# Design review: a nanobody against peptidoglycan-binding protein

The target is peptidoglycan-binding protein.

Target sequence: MAGTAVLLGGALATAPAALAAPAADTCRGVSTVGLYCGYDPGTKWAEQGSKGAHVKEIQALINETTVYRKASGKRLSVDGDFGPATKAAVTWFQWYYIGESASDGIVGPQTWKELRYGKR

Starting nanobody (VHH), numbered sequentially along the chain: QVQLVESGGGLVQAGGSLRLSCAASGFTSDDYMMAWYRQAPGKEREWVAAIFFQSDFTKYADSVKGRFTISRDNAKNTVYLQMNSLKPEDTAVYYCYVLSSPKYWGQGTQVTVSA

Modelled complex:
């Protein structure tokens, strides 16, 4: 009797392939995240000097889900480097979508909530 | 050193016009927005109009749409607020504002609209 260790040892290539990140300039609603541009599903604190995938996500969200490009005539580089240009764009986003008193150029919980779930 | 200098305020009868100016100097970046705010006696400061320094994008508070026009002259680093069809409720100190890091406020210019 051959003991068949025939497992479906293959993970089924299942429908969760939708977890694959969209292209950098494509942002979509994802029920567990909100608006999502494919770089980072989290909400890590970001400020001038921050680097990483969460900064790319912020930059892409501003470019693709707000009126920033129309209003400023510019597109942020999606480089994951929170420099002066990214700080200016975040400050504008906060002013435009949240309010003047929130416009500190720092991406904390309030700003992430607006980036992910804000109506626009 | 950043400086914002407002001018053009004054006393005018209802239905009249004024043009406010805000001359800006000392900025090292052109990635900023300029705006006008106003504060009436006993009220909180409120936003009136905004313009991006590098684009034609403008935005207005509902209470001034169709009556006020914000514009700029980039060669002079100056932003204007043309105020037409003025009403007594437009009476306030008008402040020039630059959304940058840090943020800058002008000293304000008084606009008084008599009935």
């Amino acid at each position: 009797m051959a003991g068949t260790a025939v497992l479906l040892g293959g993970a089924l290539a299942t429908a969760p392939a939708a977890l694959a990140a969209p292209a950098a300039d494509t942002c979509r609603g994802v029920s567990t995240v909100g608006l999502y541009c494919g770089y980072d599903p989290g909400t890590k604190w970001a400020e001038q000097g921050s680097k990483g995938a969460h900064v790319k996500e912020i930059q892409a969200l501003i470019n693709e889900t707000t009126v920033y490009r129309k209003a400023s005539g510019k597109r942020l580089s999606v480089d994951g480097d929170f420099g002066p240009a990214t700080k200016a764009a975040v400050t504008w986003f906060q002013w435009y979508y949240i309010g003047e008193s929130a416009s500190d150029g720092i991406v904390g919980p309030q700003t992430w909530k607006e980036l992910r779930y804000g109506k626009r | 050193q950043v400086q914002l200098v407002e001018s053009g305020g004054g006393l005018v009868q209802a239905g009249g016009s004024l043009r406010l100016s805000c001359a800006a100097s000392g900025f090292t970046s052109d990635d900023y927005m300029m705006a006008w705010y106003r504060q009436a006696p006993g009220k909180e400061r409120e936003w009136v109009a905004a313009i991006f320094f590098q684009s034609d994008f403008t935005k207005y508070a509902d209470s001034v749409k169709g009556r006020f026009t914000i514009s700029r002259d980039n060669a002079k680093n100056t932003v204007y607020l043309q105020m037409n069809s003025l009403k007594p409720e437009d009476t306030a100190v008008y402040y020039c504002y630059v959304l940058s890091s840090p943020k800058y406020w002008g000293q304000g210019t008084q606009v008084t609209v008599s009935a």

All structures and binding outcomes described here are computed predictions, not measurements.

## Around target Trp95, Tyr96 and Glu100

With A50L+Y97H, computed binding goes down sharply from the starting design, which remains the parent. In that design, binder Ala50 in CDR2 rests against target Trp95, while binder Tyr97 in CDR3 lies against target Glu100 and hydrogen-bonds to it. The mutant cannot be placed reliably on the target. Leucine may crowd the tryptophan and histidine may fall short of the glutamate, but these effects cannot be separated.

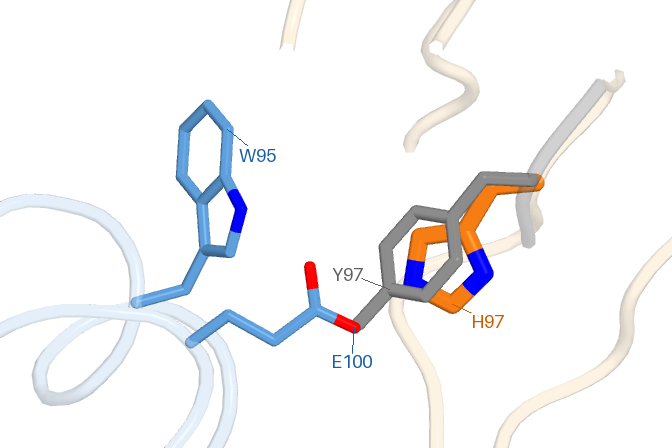
Y97H beside target Trp95 and Glu100, with the old side chain in gray, the new one in orange and target residues in blue. Here and below, any dashes link polar atoms that lie close in one sampled model; the text goes by what most predictions agree on, which may be fewer bonds.

D30N+Y97W makes the modelled interaction weaker. Binder residue 30, in CDR1, gives up only a glancing contact with target Lys74. The new Trp97 leans on target Trp95 but lacks the tyrosine's hydrogen bond to target Glu100, whose salt bridge passes from binder Lys103 to binder Arg45. Although binder Tyr37 also moves against the glutamate, this rearrangement is a plausible source of the loss.

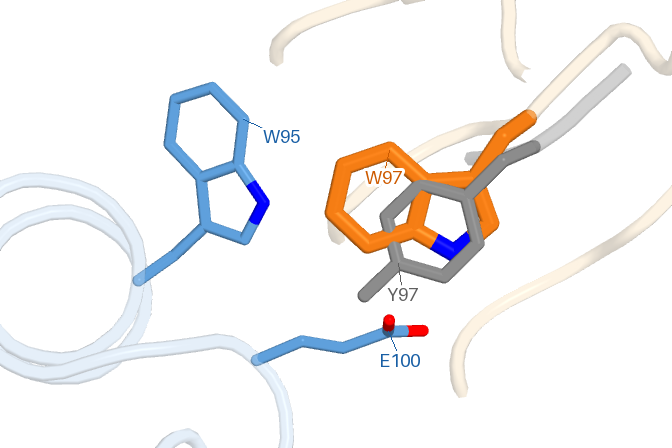
Y97W with target Trp95 and Glu100.

Computed binding goes up with F57W+P102N, and this mutant becomes the parent. In CDR2, Trp57 covers target Lys70, Ala71 and Tyr96, as phenylalanine did. In CDR3, Asn102 grazes target Lys87, where proline had no lasting contact. Binder Tyr37 also meets target Glu100, and binder Ser101 meets target Ala88. The broader ring may cover its patch better, or removing proline may let the loop settle, but neither substitution is tested alone.

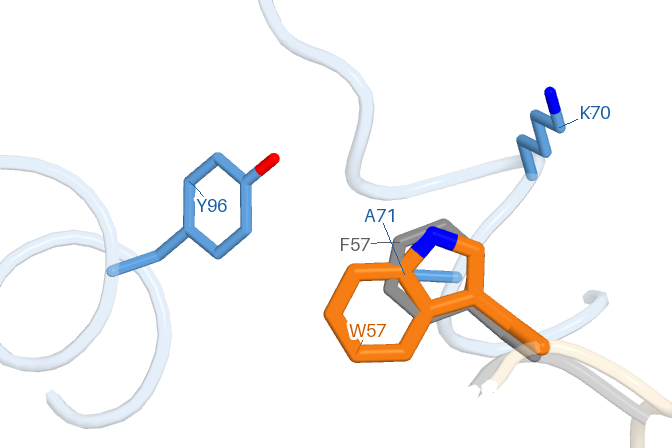
F57W with target Lys70, Ala71 and Tyr96.

## CDR3 along target Lys87 to Ser103

S101A strengthens the modelled interaction further and is carried forward. The parent's Ser101 lies against target Lys87 and Ala88, whereas alanine keeps only the Lys87 contact. The contacts therefore do not explain the gain. One possibility is that a methyl group costs less to bury here than a hydroxyl, which must shed its water.

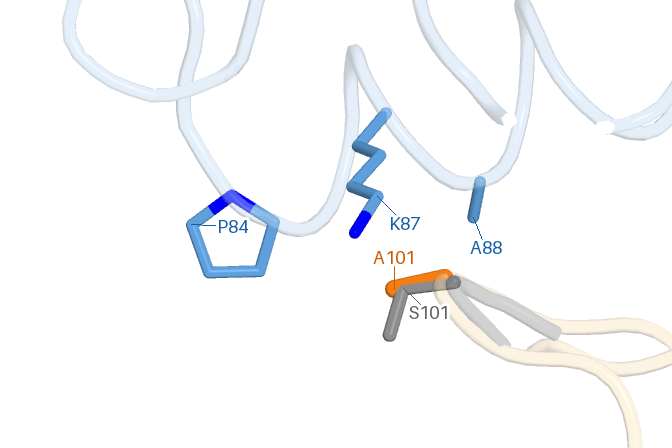
S101A with target Pro84, Lys87 and Ala88.

The modelled interaction gets weaker with L99A. Binder Leu99 spans target Thr91, Trp92 and Trp95, a largely nonpolar face of a helix. Alanine only brushes the threonine and reaches neither tryptophan. A new hydrogen bond from the backbone of binder Ala101 to target Lys87 apparently cannot make up for the lost hydrophobic packing.

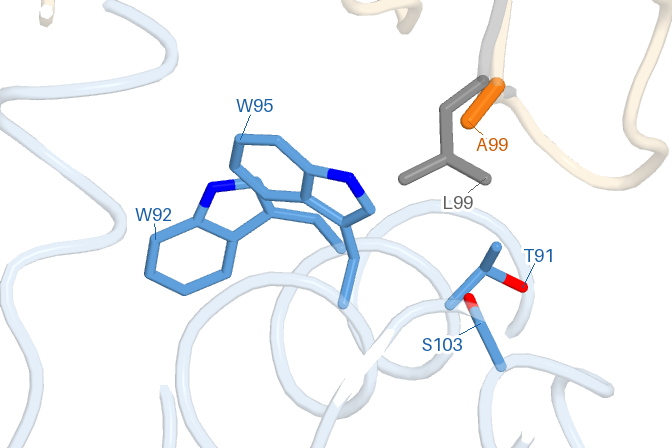
L99A with target Thr91, Trp92 and Trp95.

K103N sends computed binding far down. The parent's Lys103 forms a salt bridge with target Glu100 and hydrogen-bonds to the backbone of target Glu100 and Ser103. The shorter, neutral asparagine keeps only the bond to the serine. Binder Tyr97 also loses its hold on the glutamate, which now pairs with binder Arg45. This suggests that the lysine both supplies a charge and positions the glutamate for the tyrosine.

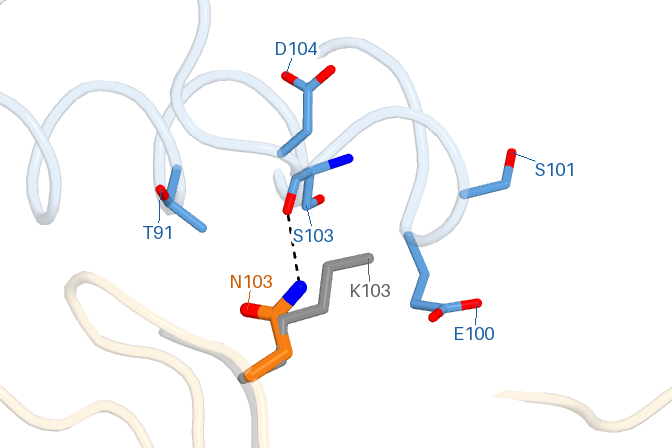
K103N with target Thr91, Glu100 and Ser103.

## CDR2 near target Ala71 and Trp92

F52S leaves computed binding about level, and the parent keeps Phe52. That ring sits against target Ala71, Ser72 and Trp92, while serine instead hydrogen-bonds to the backbone of target Ala71. Binder Tyr32 comes in against target Ser72 and Ala88, and binder Ala101 also reaches Ala88. These new contacts may offset the missing ring.

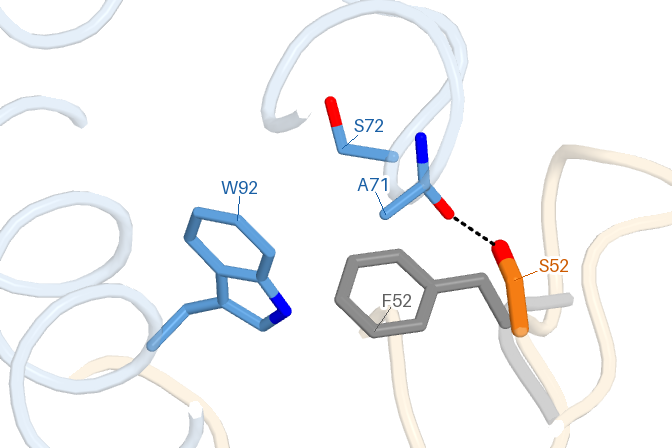
F52S with target Ala71, Ser72 and Trp92.

For F52L+Y97R, the modelled interaction is much weaker. Binder Leu52 retains only target Trp92, and binder Arg97 forms a salt bridge with target Glu100 but loses the contact that the parent's tyrosine now makes with target Trp95. The nanobody shifts, breaking the hydrogen bonds from binder Tyr37 to target Trp95 and from binder Ser55 to target Ala71. Since position 52 tolerates serine, arginine is the likelier cause, though this mutant does not isolate it.

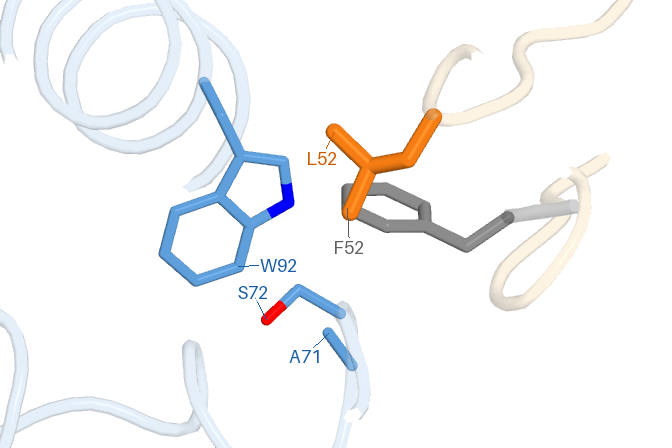
F52L with target Ala71, Ser72 and Trp92.

## The target surface from Pro84 to Glu100

A101V makes no clear difference to the modelled interaction and is not kept. Valine preserves the binder's contact with target Lys87 and extends to target Pro84. There seems to be room for a somewhat larger nonpolar group, but the added contact brings no predicted benefit.

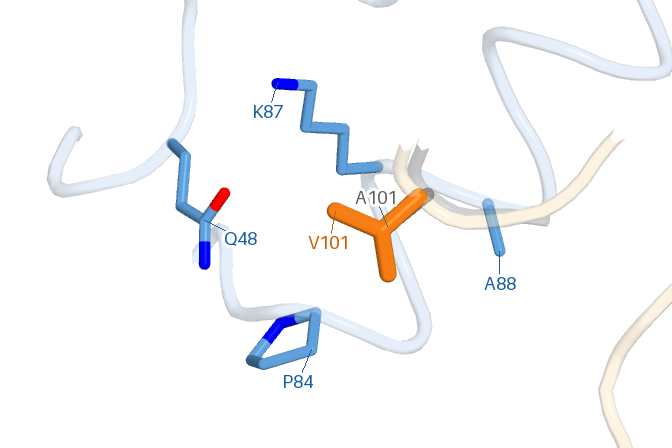
A101V with target Pro84, Lys87 and Ala88.

Computed binding goes down with M33V+A101D. Binder Val33 in CDR1 still touches target Trp95, but Trp47 in the binder's framework no longer does. Binder Asp101 lies against target Lys87 without forming the salt bridge that their charges might suggest. Looser packing around the tryptophan, the cost of partly burying a carboxylate, or both could account for the drop.

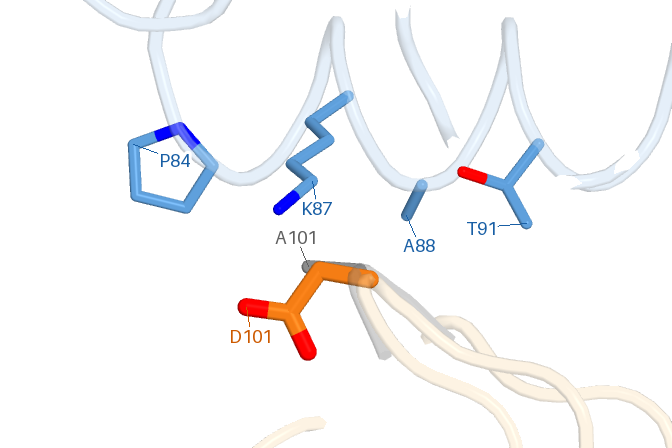
A101D with target Pro84, Lys87, Ala88 and Thr91.

Y97V greatly weakens the modelled interaction. Binder Tyr97 touches both target Trp95 and Glu100 and hydrogen-bonds to the latter, whereas valine makes no sustained contact with the target. Binder Leu99 also comes away from target Trp92. As a single substitution, this is direct evidence that the tyrosine matters in the model, probably through both its reach and its hydroxyl.

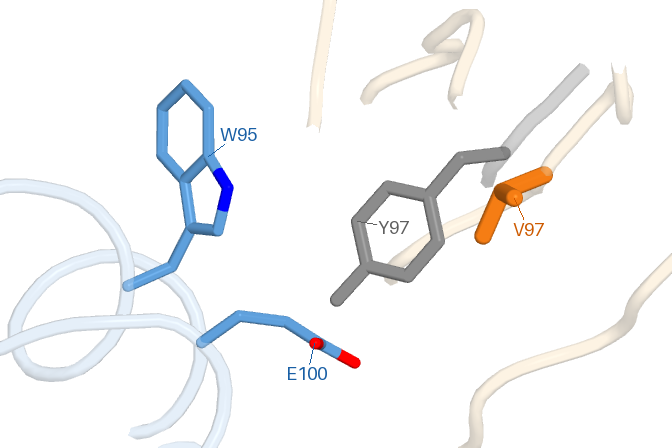
Y97V with target Trp95 and Glu100.

## The loops facing target Ser72 and Thr91

With Q54S, computed binding goes up, making this mutant the new parent. Gln54 in the binder's CDR2 only skims target Ser72 and Lys74. Serine hydrogen-bonds to the backbone of target Ser72, and neighbouring binder Ser55 settles against the same residue. A short polar side chain probably suits this close approach better than a long, flexible one.

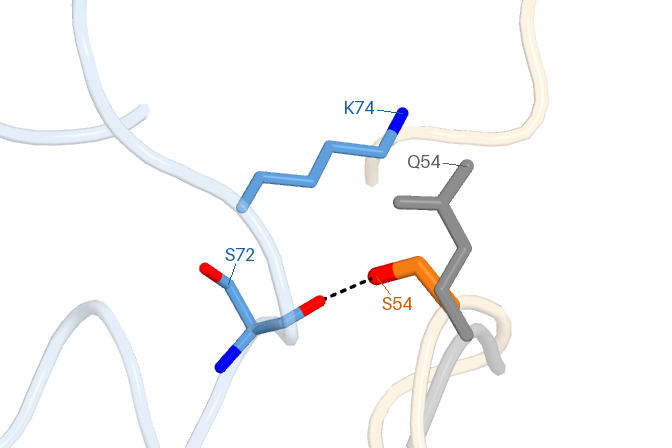
Q54S with target Ser72 and Lys74.

The modelled interaction holds about steady with S100Q, so the parent stays. Binder Ser100 in CDR3 is only marginally in touch with target Ala88 and Thr91. Glutamine adds an equally faint contact with target Lys87, and its extra length finds no firm partner.

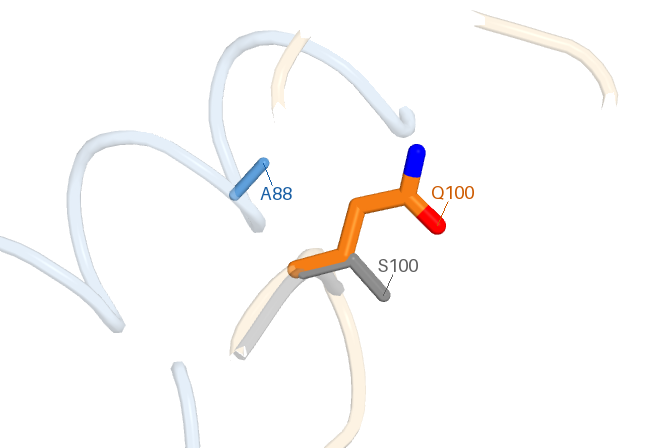
Binder substitution S100Q with target Ala88.

S100N also leaves computed binding essentially unchanged and is set aside. A hydrogen bond to target Thr91 appears, but it comes from the backbone of binder Asn100 and not its side-chain amide. Together with the glutamine result, this suggests that the choice among these polar side chains matters little here.

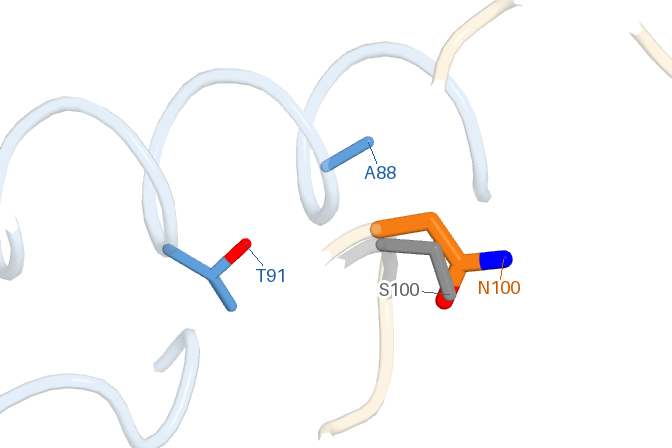
Binder substitution S100N with target Ala88 and Thr91.

S55T neither strengthens nor weakens the modelled interaction appreciably, and the parent retains Ser55. Both side chains hydrogen-bond to the backbone of target Ala71 and lie against target Ser72. Threonine preserves the hydroxyl, and its extra methyl group appears to fit without contributing.

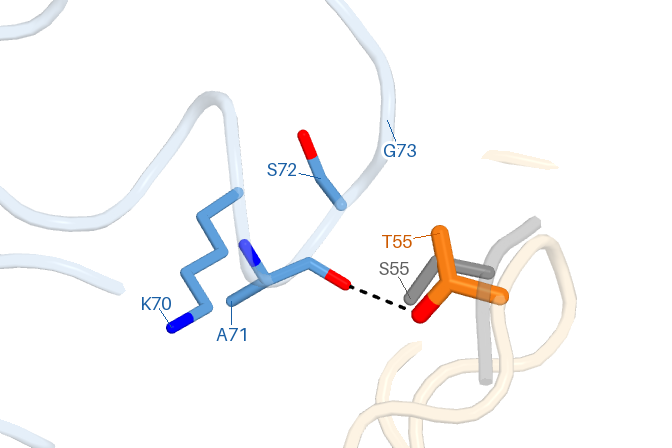
S55T with target Ala71 and Ser72.

D30G+L99V lowers computed binding. Glycine at binder position 30 removes only the light touch on target Lys74. Binder Val99 still meets target Thr91 and Trp92 but falls short of Trp95, and new contacts from binder Ala101 and Lys103 do not compensate. The loss echoes L99A and points to the shorter side chain, although added flexibility from glycine may also play a part.

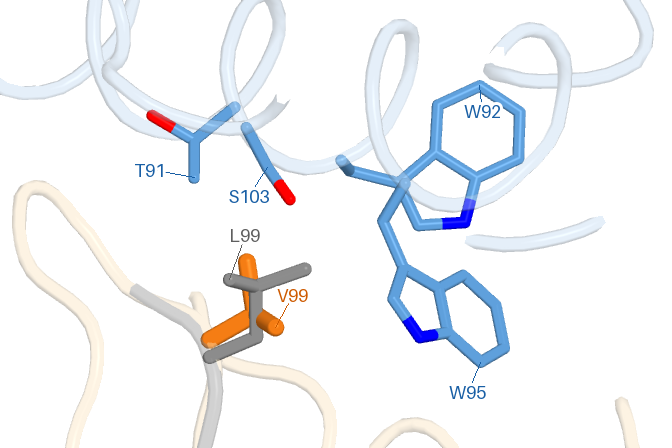
L99V with target Thr91, Trp92 and Trp95.

## The charges at target Lys74 and Glu100

Computed binding stays about where it was with D30E, which is not adopted. The parent's Asp30 sits at the fringe of target Lys74, and the longer glutamate has no persistent target contact. Losing that marginal contact appears to cost little.

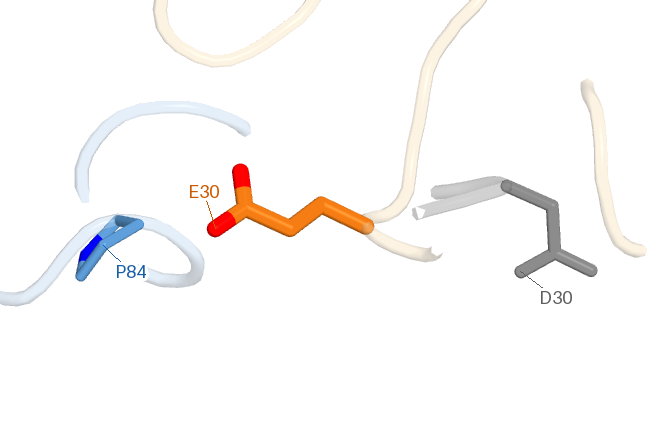
D30E with target Pro84, with the old binder overlaid on the new pose.

D31E gives a modelled interaction of about the same strength, and the parent keeps Asp31. Either acid at this CDR1 position rests against target Lys74 and forms a salt bridge with it. The flexible lysine, on a target loop, can probably adjust to either length.

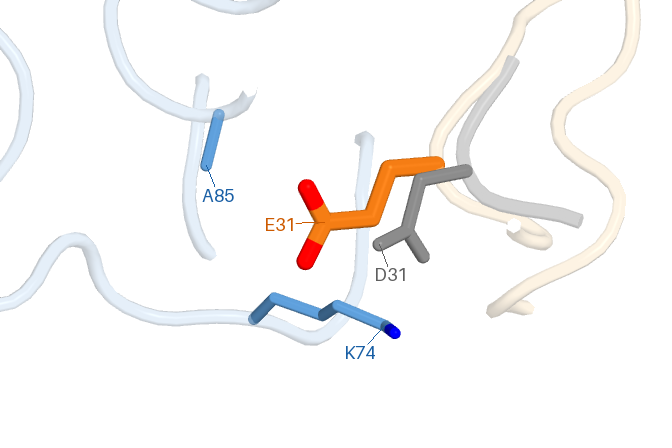
D31E with target Lys74 and Ala85.

With Y97D, computed binding falls steeply. The parent's Tyr97 links target Trp95 and Glu100, but the mutant yields no dependable bound structure, so its contacts cannot be read. Aspartate removes the ring and would bring a negative charge toward the target's glutamate, making both lost packing and repulsion plausible.

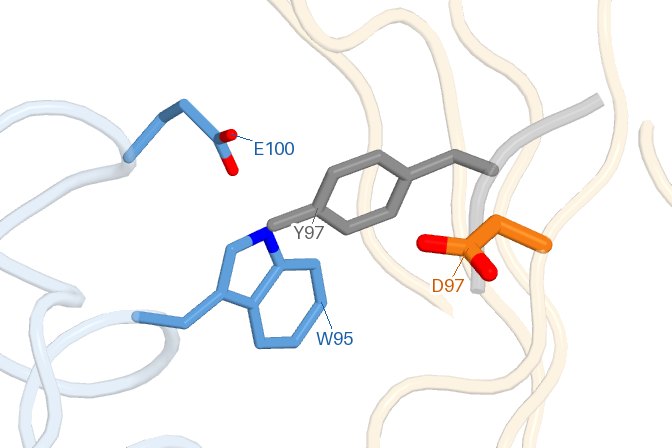
Y97D with target Trp95 and Glu100.

## The whole interface

The best design carries F57W+P102N, S101A and Q54S. Its computed binding is far above that of the starting design, and its interface is predicted with confidence.

Final sequence: QVQLVESGGGLVQAGGSLRLSCAASGFTSDDYMMAWYRQAPGKEREWVAAIFFSSDWTKYADSVKGRFTISRDNAKNTVYLQMNSLKPEDTAVYYCYVLSANKYWGQGTQVTVSA

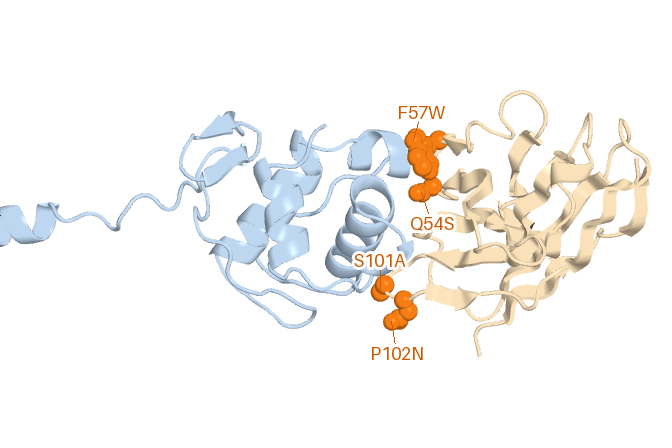
The final complex, with the target in pale blue, the binder in pale orange and side chains that differ from the start as orange spheres.

The predictions favor a binder that surrounds target Trp95 with nonpolar and aromatic side chains while holding target Glu100 with polar ones. Binder Met33, Trp47, Ala50, Trp57, Tyr97 and Leu99 gather around the tryptophan, and binder Tyr37 hydrogen-bonds to it. Binder Tyr97 and Lys103 bond to the glutamate, flanked by the binder's framework residues Tyr37 and Trp105. Single substitutions give the clearest support to tyrosine at binder position 97, a hydrophobic side chain with leucine's reach at 99 and the long, positive lysine at 103.

Toward the edges, the predictions favor small residues: serine at binder position 54 and serine or threonine at 55 to bond with the target backbone, and alanine or valine at 101 against target Lys87. Either acid at binder position 31 pairs with target Lys74. Binder Trp57 and Asn102 are supported only as a pair. The binder tolerates glutamate at 30, serine at 52 and glutamine or asparagine at 100, without predicted gain.

The predictions argue against shortening binder Leu99, exchanging Lys103 for a short neutral residue or replacing Tyr97, since every mutant without that tyrosine has lower computed binding, even one that forms a salt bridge in its place. A50L, F52L, M33V, A101D and D30G deserve caution too, although each appears only alongside another substitution and its own cost is unknown.